# What Does a Phenylalanine on a Zinc-Finger Loop Ask of a Binder?

Start with one ring. On a loop of our target sits a phenylalanine, greasy and aromatic, with polar and charged residues not far away. What should a small helical protein put against it, and what should it put around the edges?

The target is a zinc finger CHC2-type domain-containing protein from Bacteria, and the sequence may be one domain of it. The binder is a minibinder of 71 residues.

Target sequence: MSQPSSLGVRDYYRRITSVDIGAVARELLKGRITQSSERALLCDCPNHQSLSKRSLNIMLDKQGWYCFGCGTGGDVLQLVEFVHTGCTTHGQSGRMPESHREARDFLAAMVGMPSLSHAGLSPEAIEEMERERRKSLRVFEALTSLADYSTRGCLQAPMRSTGSGRSTGSATR

Starting design: NPSSAEEENLKAVKKVKEIIEKAVKGGDEEEAAKELKKVLKKVPDDFGEALFKNLSDDQKSILFRLLMLAQ

A model of the two together, with the target as the first chain:
Amino acid sequence: MSQPSSLGVRDYYRRITSVDIGAVARELLKGRITQSSERALLCDCPNHQSLSKRSLNIMLDKQGWYCFGCGTGGDVLQLVEFVHTGCTTHGQSGRMPESHREARDFLAAMVGMPSLSHAGLSPEAIEEMERERRKSLRVFEALTSLADYSTRGCLQAPMRSTGSGRSTGSATR
Amino acid sequence: NPSSAEEENLKAVKKVKEIIEKAVKGGDEEEAAKELKKVLKKVPDDFGEALFKNLSDDQKSILFRLLMLAQ
Repeated sequence: MSQPSSLGVRDYYRRITSVDIGAVARELLKGRITQSSERALLCDCPNHQSLSKRSLNIMLDKQGWYCFGCGTGGDVLQLVEFVHTGCTTHGQSGRMPESHREARDFLAAMVGMPSLSHAGLSPEAIEEMERERRKSLRVFEALTSLADYSTRGCLQAPMRSTGSGRSTGSATR
Repeated sequence: NPSSAEEENLKAVKKVKEIIEKAVKGGDEEEAAKELKKVLKKVPDDFGEALFKNLSDDQKSILFRLLMLAQ
């Protein structure tokens, strides 16, 4: 049950990411779902040339995804980002990259919510909410502080210039 | 040969389970994530079906955390 206005400000990401990842995947990956079961969708990844055409795994029971060809994964918001831009934003300090913001707004539209910039929040509240989301996406805080982290998809594009986390994925590995 | 490929996948699944167990027993999760990345570089890109079918719900949760650490 939501609280009055204060939880409304902090609930935006929770609301848009509560959508069933399977429903989002079926919309975004039409024609690429090669196998489905109660627990998973196995998909042909749009971001690498898959020999099996089953490399992108949508884990319905965990509401997450992982691509064994690209070596990256995440939640439903990061899935939208991945499908649309080839990038995944992970925890770092700094501003959210444009790939994240585009994916966020697209997912919001899919679920009938206004974009974050049109949600009636001050710029300061939006900035705090983005900062908090970035921290919740942080998976490799120790690795990020070592500055040797990279991901295959995001760091091959100029998108890594967004936010202080331009070193967001590591080029190593 | 499907039977041979299934056997190789099950060997890799066993190795992933060992990595998860080490992390559960107080091992360094960042080291476990690095070991996991090495294993996953050598598996076919359709490995997920064999892997997730053979893990408990708790093991899947730990695996997902390690996968995100490995990025």

The ring is the target's Phe68. In the starting design, four binder residues pack on it: Leu40 from helix 2, and Phe47, Leu51 and Phe52 from helix 3. Around them, the binder's Asp45 and Asp46 reach polar and charged target residues, and helix 4 runs past the target's Lys62, Gly64 and Tyr66. Each variant below is compared with the running best, which at first is this design. Remember that the structures are computed, and so is the direction of every binding change; no measurement has confirmed either.

## p.Phe47Leu

The binder's Phe47, on helix 3, packs on the target's Phe68. The edit swaps an aromatic ring for a smaller, branched greasy chain. Is the p.Phe47Leu variant going to bind the target worse?

Yes, much worse, by prediction. The model no longer settles on a trustworthy arrangement, so there are no new contacts to read. Perhaps leucine, greasy but not aromatic, fills too little space beside Phe68. The running best stays as it was.

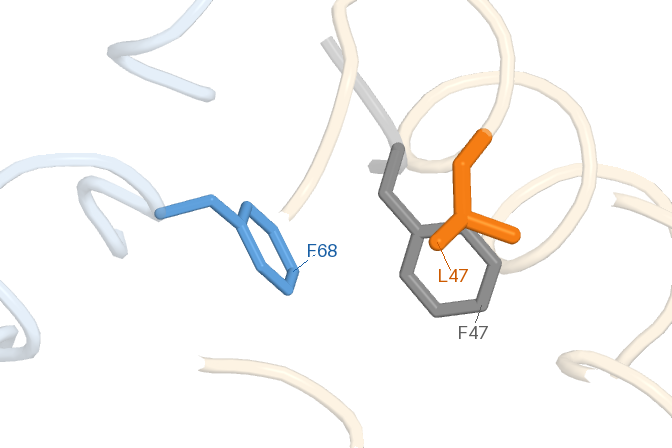
Close-up of p.Phe47Leu, laid onto the earlier design's pose, with the old side chain in gray, the new one in orange and the target's Phe68 in blue. Here and below, any dashes link polar atoms that lie close in one sampled model; a bond that most other predictions lack is treated as absent in the text.

## p.Leu51Val/p.Leu67Phe

Now two edits at once. The binder's Leu51, on helix 3, packs on the target's Phe68; its Leu67, on helix 4, packs on the target's Tyr66. One side chain shrinks and the other becomes aromatic. True or false: this variant is predicted to bind the target less tightly than the running best does.

True, and by a large margin. Again the computed complex is too uncertain to show where either new residue lands. Both edits alter the size of a greasy contact, which may matter, but the pair cannot tell us which one hurts. Neither is kept.

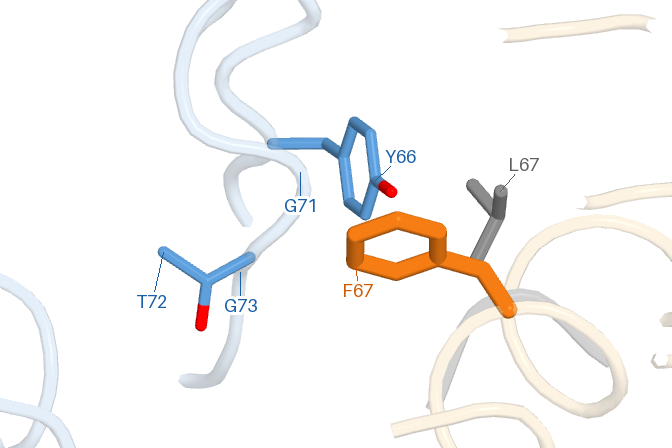
Close-up of p.Leu67Phe, laid onto the earlier design's pose, with the target's Tyr66, Gly71, Thr72 and Gly73.

## p.Met68Ile/p.Leu69Met

Further along helix 4, the binder's Met68 packs on the target's Gly73, while its neighbor Leu69 only grazes the target's Val139, Phe140 and Leu143. Both edits trade one greasy side chain for another. Sort the pair into one of three bins: stronger binder, weaker binder, or no change.

Weaker binder, the prediction says, and far weaker. No dependable placement comes out for either residue. Isoleucine is branched where methionine is flexible, a possible cause, though the two edits are not separated. The running best is unchanged.

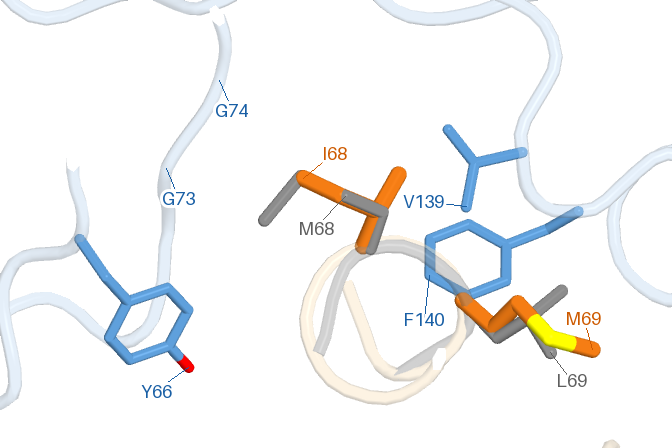
Close-up of p.Met68Ile/p.Leu69Met, laid onto the earlier design's pose, with the target's Tyr66, Gly73, Gly74, Val139 and Phe140.

## p.Lys34Gln/p.Lys37Arg

What about residues that hold nothing? The binder's Lys34 and Lys37, both on helix 2, have no lasting contact with the target. One edit removes a positive charge; the other keeps it. I would like to ask, if you don't mind, whether this pair is bad news for the predicted binding.

Yes, it's very bad news. The model loses its grip on how the two proteins fit together. The contacts do not explain why, since neither lysine was holding the target. Both lysines stay.

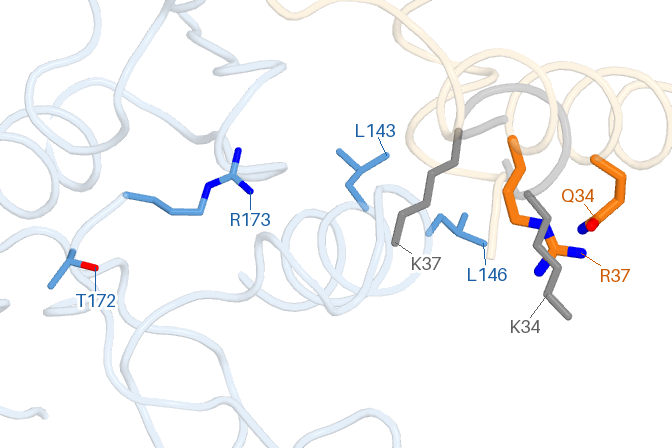
Close-up of p.Lys34Gln/p.Lys37Arg, with the target's Leu143, Leu146, Thr172 and Arg173.

## p.Asp46Asn/p.Leu51Gln

The binder's Asp46, in the loop before helix 3, packs on the target's Ser52 and Arg54 and forms a salt bridge with Arg54. Leu51 we have met, packed on the target's Phe68. One edit removes a negative charge, and the other puts a polar group against a ring. Describe the predicted binding consequence.

Decline, and a steep one. No reliable pose remains to inspect. Losing the charge opposite Arg54 and losing grease at Phe68 are both plausible causes, and this variant cannot divide the blame. The running best carries on.

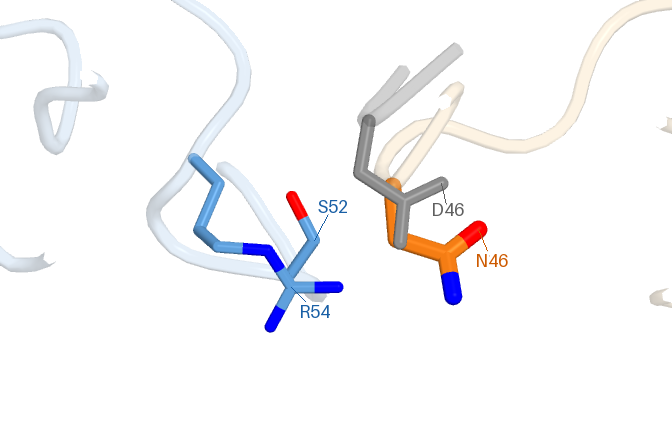
Close-up of p.Asp46Asn, laid onto the earlier design's pose, with the target's Ser52 and Arg54.

## p.Asp57Glu/p.Phe64Ile

At the start of helix 4, the binder's Asp57 makes a salt bridge with the target's Arg39, and its backbone hydrogen-bonds to the target's Lys62. It also sits uncomfortably near a like charge, the target's Asp61. Farther along, the binder's Phe64 packs on the target's Met59 and Gly64. Is the p.Asp57Glu/p.Phe64Ile variant going to bind the target worse?

Yes, much worse, as modelled. The new side chains cannot be placed with any assurance. Glutamate keeps the charge but is longer, and isoleucine gives up an aromatic ring; either might matter. Neither edit is carried forward.

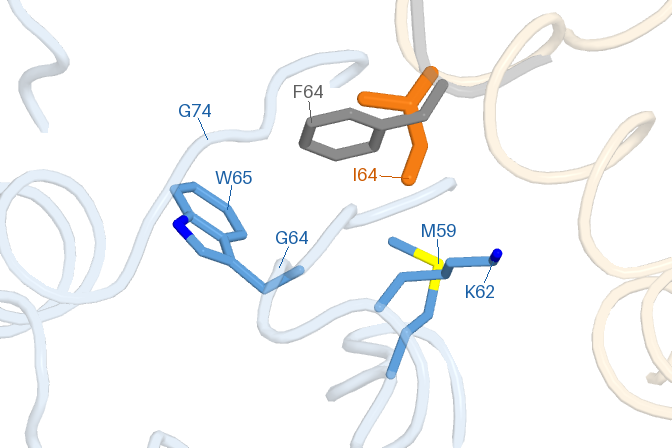
Close-up of p.Phe64Ile, laid onto the earlier design's pose, with the target's Met59, Lys62, Gly64, Trp65 and Gly74.

## p.Asp45His/p.Gly48Phe

The binder's loop residue Asp45 hydrogen-bonds to the target's His48, Ser50 and Ser52 and packs on Ser55. Gly48, on helix 3, lightly brushes the target's Asn57 and Phe68. An acid becomes histidine, and a residue with no side chain gains a large ring. True or false: this variant is expected to bind less tightly than the running best does.

True, and far less tightly. The interface dissolves into uncertainty. The lost acid or the added bulk could be responsible, and the pair leaves that open. Asp45 and Gly48 remain.

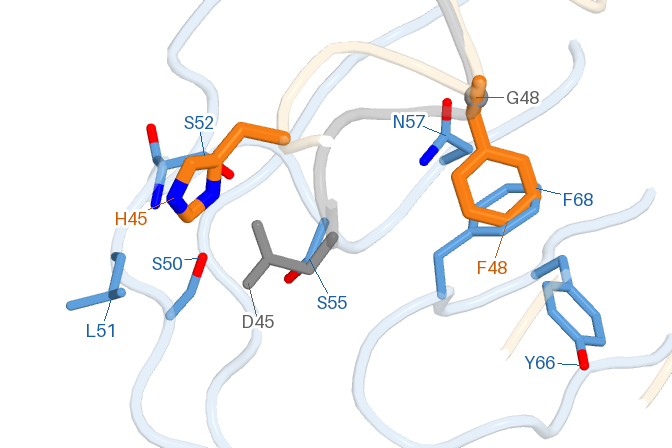
Close-up of p.Asp45His/p.Gly48Phe, laid onto the earlier design's pose, with target residues including Ser50, Ser52, Ser55, Asn57 and Phe68.

## p.Leu40Thr

Back to the ring. The binder's Leu40, on helix 2, packs on the target's Phe68, and threonine is smaller and more polar. Sort p.Leu40Thr into one of three bins: stronger binder, weaker binder, or no change.

Weaker binder, by a wide predicted margin. No contacts can be read for the threonine. It probably offers Phe68 too little greasy surface. Leu40 stays.

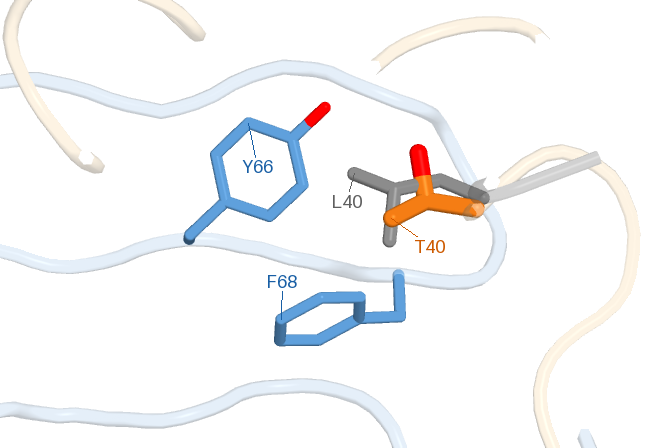
Close-up of p.Leu40Thr, laid onto the earlier design's pose, with the target's Tyr66 and Phe68.

## p.Gln71Met

The binder's last residue, Gln71, is busy: its side chain hydrogen-bonds to the target's Thr72 and His90 and to the backbone of Gly73, and it packs on Thr72 and Phe140. Methionine is similar in length but greasy. I would like to ask, if you don't mind, whether p.Gln71Met is bad news for the predicted binding.

Yes, it's seriously bad news. The model cannot say where the methionine goes. A likely reason is that it cannot replace glutamine's hydrogen bonds. Gln71 is retained.

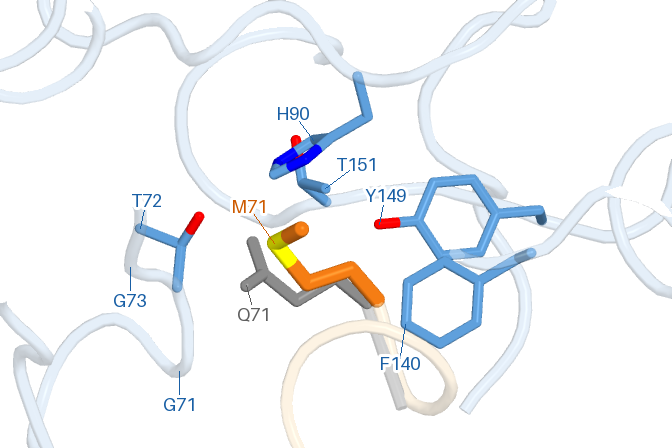
Close-up of p.Gln71Met, laid onto the earlier design's pose, with target residues including Thr72, Gly73, His90 and Phe140.

## p.Ser61Asp

The binder's Ser61, on helix 4, hydrogen-bonds to the target's Lys62. The edit replaces a small neutral side chain with an acidic one. Describe the predicted binding consequence of the p.Ser61Asp variant.

Improvement, and a large one. The new Asp61 packs on the target's Lys62 and Arg152 and makes salt bridges with both. Negative facing positive is the natural inference. The pose also shifts: Gln71 now packs on the target's His90, while the binder's Glu49 loses its hydrogen bond to the target's Gln35. This variant becomes the running best, so p.Ser61Asp is carried forward.

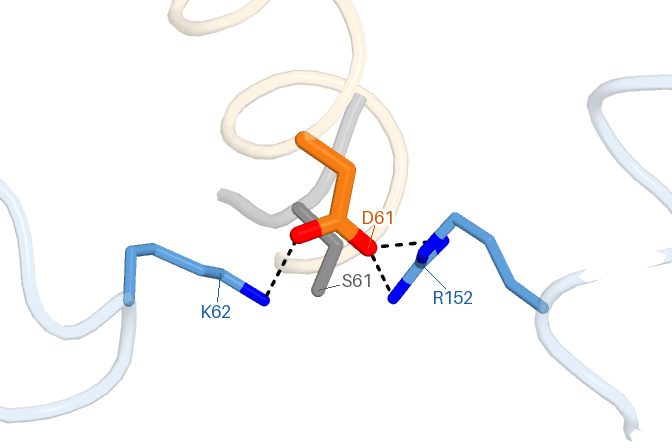
Close-up of p.Ser61Asp, with the target's Lys62 and Arg152.

## p.Leu40Met/p.Gly48Ser

In the new running best, the binder's Leu40 packs on the target's Tyr66 as well as Phe68, and Gly48 still just brushes Asn57 and Phe68. Methionine keeps the grease; serine adds a small polar side chain. Is the p.Leu40Met/p.Gly48Ser variant going to bind the target worse?

Yes, much worse, by prediction. There is no settled interface to examine. Even modest changes at these two neighboring contacts may disturb the fit, but which one does so is unknown. Both edits are dropped.

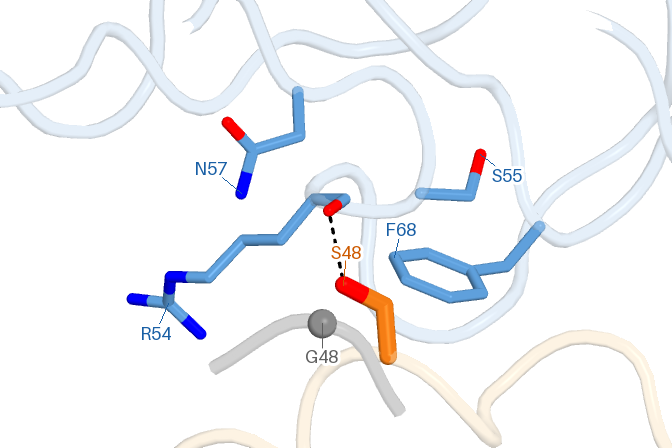
Close-up of p.Gly48Ser, with the target's Arg54, Ser55, Asn57 and Phe68.

## p.Phe52Leu

The binder's Phe52, on helix 3, packs on the target's Asn57, Met59 and Phe68. Leucine is greasy too, but smaller and not aromatic. True or false: the p.Phe52Leu variant is predicted to bind less tightly than the running best does.

True; it is weaker. This time there is a pose to read, and it has shifted. Leu52 only skims the target's Ala40, Leu42 and Asn57, and the binder's Lys60 loses its salt bridge with the target's Asp61 and its packing on Lys62. The smaller side chain probably cannot cover what the ring covered. Phe52 stays.

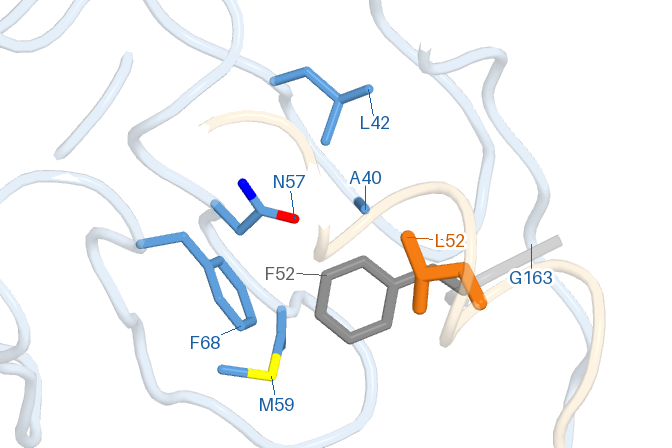
Close-up of p.Phe52Leu, with target residues including Leu42, Asn57, Met59 and Phe68.

## p.Leu40Gln

Leu40 again, packed on the target's Tyr66 and Phe68, and now glutamine is the candidate: longer, but polar. Sort p.Leu40Gln into one of three bins: stronger binder, weaker binder, or no change.

Weaker binder, the model predicts, and by a lot. No firm position emerges for the glutamine. A polar group probably suits this aromatic patch poorly, in keeping with the threonine result. Leucine holds its place.

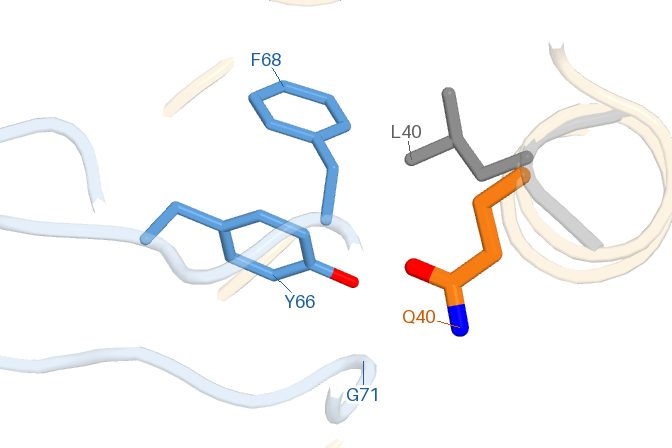
Close-up of p.Leu40Gln, laid onto the earlier design's pose, with the target's Tyr66, Phe68 and Gly71.

## p.Asp57Ile

The binder's Asp57 still has its salt bridge with the target's Arg39, its backbone hydrogen bond to Lys62 and its like-charged neighbor, the target's Asp61. Isoleucine removes the charge and brings grease. I would like to ask, if you don't mind, whether p.Asp57Ile is bad news for the predicted binding.

Yes, it's bad news. The pose shifts, Ile57 hardly meets the target's Lys62, and the binder's Lys60 no longer packs on that lysine. A greasy side chain probably has little to offer such charged surroundings. Asp57 remains.

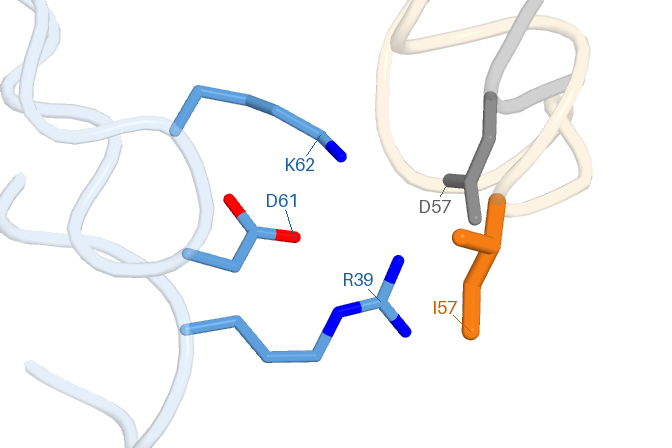
Close-up of p.Asp57Ile, with the target's Arg39, Asp61 and Lys62.

## p.Gly48Trp

The binder's Gly48 sits lightly against the target's Asn57 and Phe68. Could a big aromatic ring do more there? Describe the predicted binding consequence of the p.Gly48Trp variant.

Decline, and a severe one. The model offers no believable pose. Since this edit stands alone, bulk is a reasonable suspect: there may be no room for it. Glycine stays.

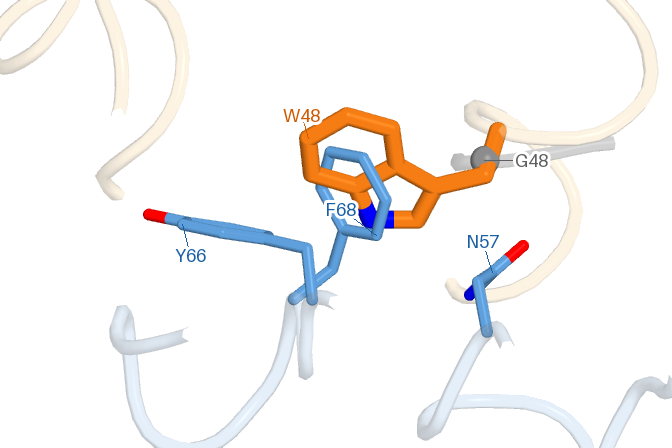
Close-up of p.Gly48Trp, laid onto the earlier design's pose, with the target's Asn57, Tyr66 and Phe68.

## p.Asp46His

The binder's Asp46 packs on the target's Ser52 and Arg54 and pairs its charge with Arg54. Histidine is not an acid. Is the p.Asp46His variant going to bind the target worse?

Yes, much worse, by prediction. His46 still packs on Ser52 and Arg54, but the salt bridge is gone, and that lost charge pairing is the likeliest reason. The pose shifts as well: the binder's Met68 gains packing on the target's Tyr66 but gives up Gly74, and Leu40 lets go of Tyr66. Asp46 is kept.

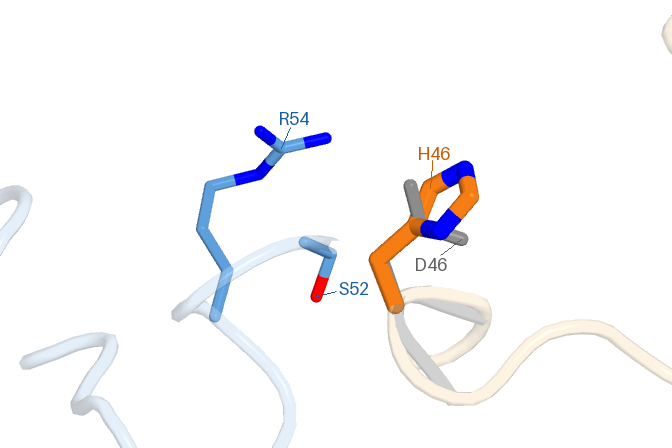
Close-up of p.Asp46His, with the target's Ser52 and Arg54.

## p.Phe52Thr

Phe52 returns, packed on the target's Asn57, Met59 and Phe68. Threonine is small and partly polar. True or false: the p.Phe52Thr variant is predicted to bind less tightly than the running best does.

True, and far less tightly. Leucine at least left a readable pose; threonine does not. Losing both size and grease is the probable cause. The running best is unchanged.

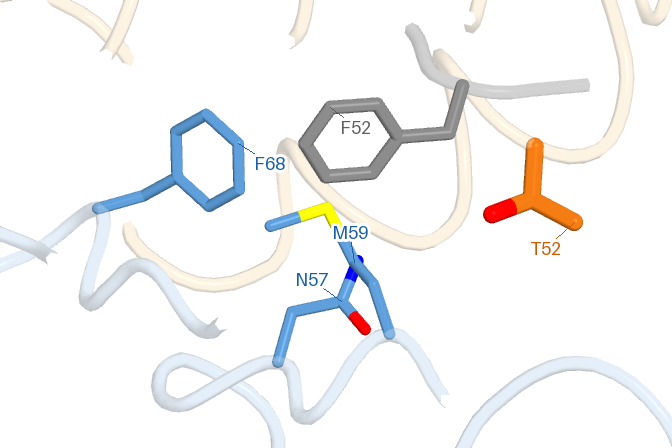
Close-up of p.Phe52Thr, with the target's Asn57, Met59 and Phe68.

## p.Glu29Tyr/p.Asp57Ser

The binder's Glu29, on helix 2, barely reaches the target's Leu143. Asp57 has the contacts we know: Arg39, Lys62 and the unwelcome Asp61. Here tyrosine replaces the first and serine the second. Sort the pair into one of three bins: stronger binder, weaker binder, or no change.

Stronger binder, the prediction says. Tyr29 finds no lasting contact. Ser57 gives up the salt bridge with Arg39, keeps the backbone hydrogen bond to Lys62 and adds another hydrogen bond to that lysine. The pose shifts, and the binder's Met68 now packs on the target's Tyr66. Serine may help by staying polar while removing the like charge near Asp61, but the two edits are not separated. Both are carried forward, joining p.Ser61Asp.

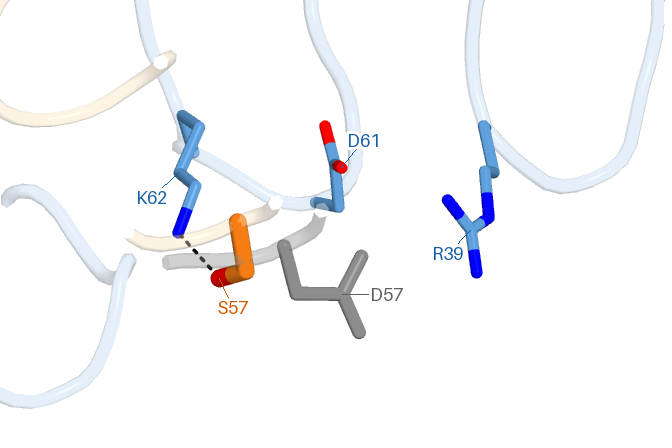
Close-up of p.Asp57Ser, with the target's Arg39, Asp61 and Lys62.

## The design that comes out ahead

The overall best is the last variant, carrying p.Glu29Tyr, p.Asp57Ser and p.Ser61Asp. It is predicted to bind far better than the starting design.

Final design: NPSSAEEENLKAVKKVKEIIEKAVKGGDYEEAAKELKKVLKKVPDDFGEALFKNLSSDQKDILFRLLMLAQ

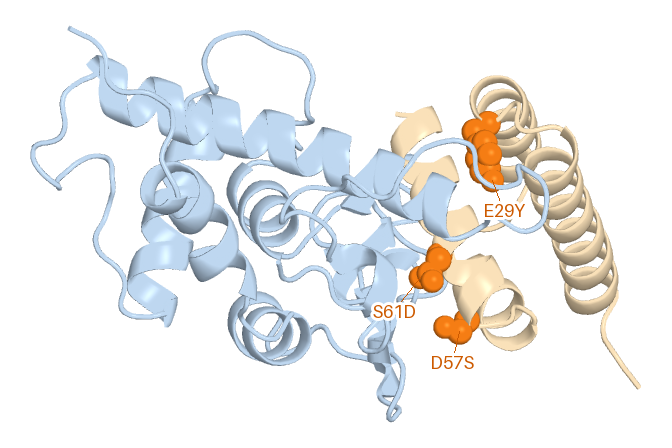
The whole final complex, with the target in pale blue, the binder in pale orange and the side chains that differ from the start as orange spheres.

## What does this target want from a binder?

Around the target's Phe68, the predictions favor greasy side chains that fit closely. Binder positions 47 and 52 favor phenylalanine: leucine is predicted to be worse at both, and threonine much worse at 52. Position 40 favors leucine over threonine or glutamine; methionine failed there only alongside another edit. Leucine at 51 also looks worth keeping, though it was never tested alone. At 48, the predictions favor glycine and warn against tryptophan.

At the edges, match charge and polarity. An acid at 46 suits the target's Arg54, and an acid at 61 suits its Lys62. Position 57 seems to prefer a polar residue to isoleucine, with serine promising but not isolated. At 71, glutamine's hydrogen bonds are favored over methionine's grease. For 45, 64, 67 and 68, the predictions favor the residues already there, but only from paired edits.

What should you avoid? Polar groups against the ring, bulk at Gly48, and the loss of an acid that faces a positive charge. And remember Lys34 and Lys37: a residue without a visible contact is not always free to change.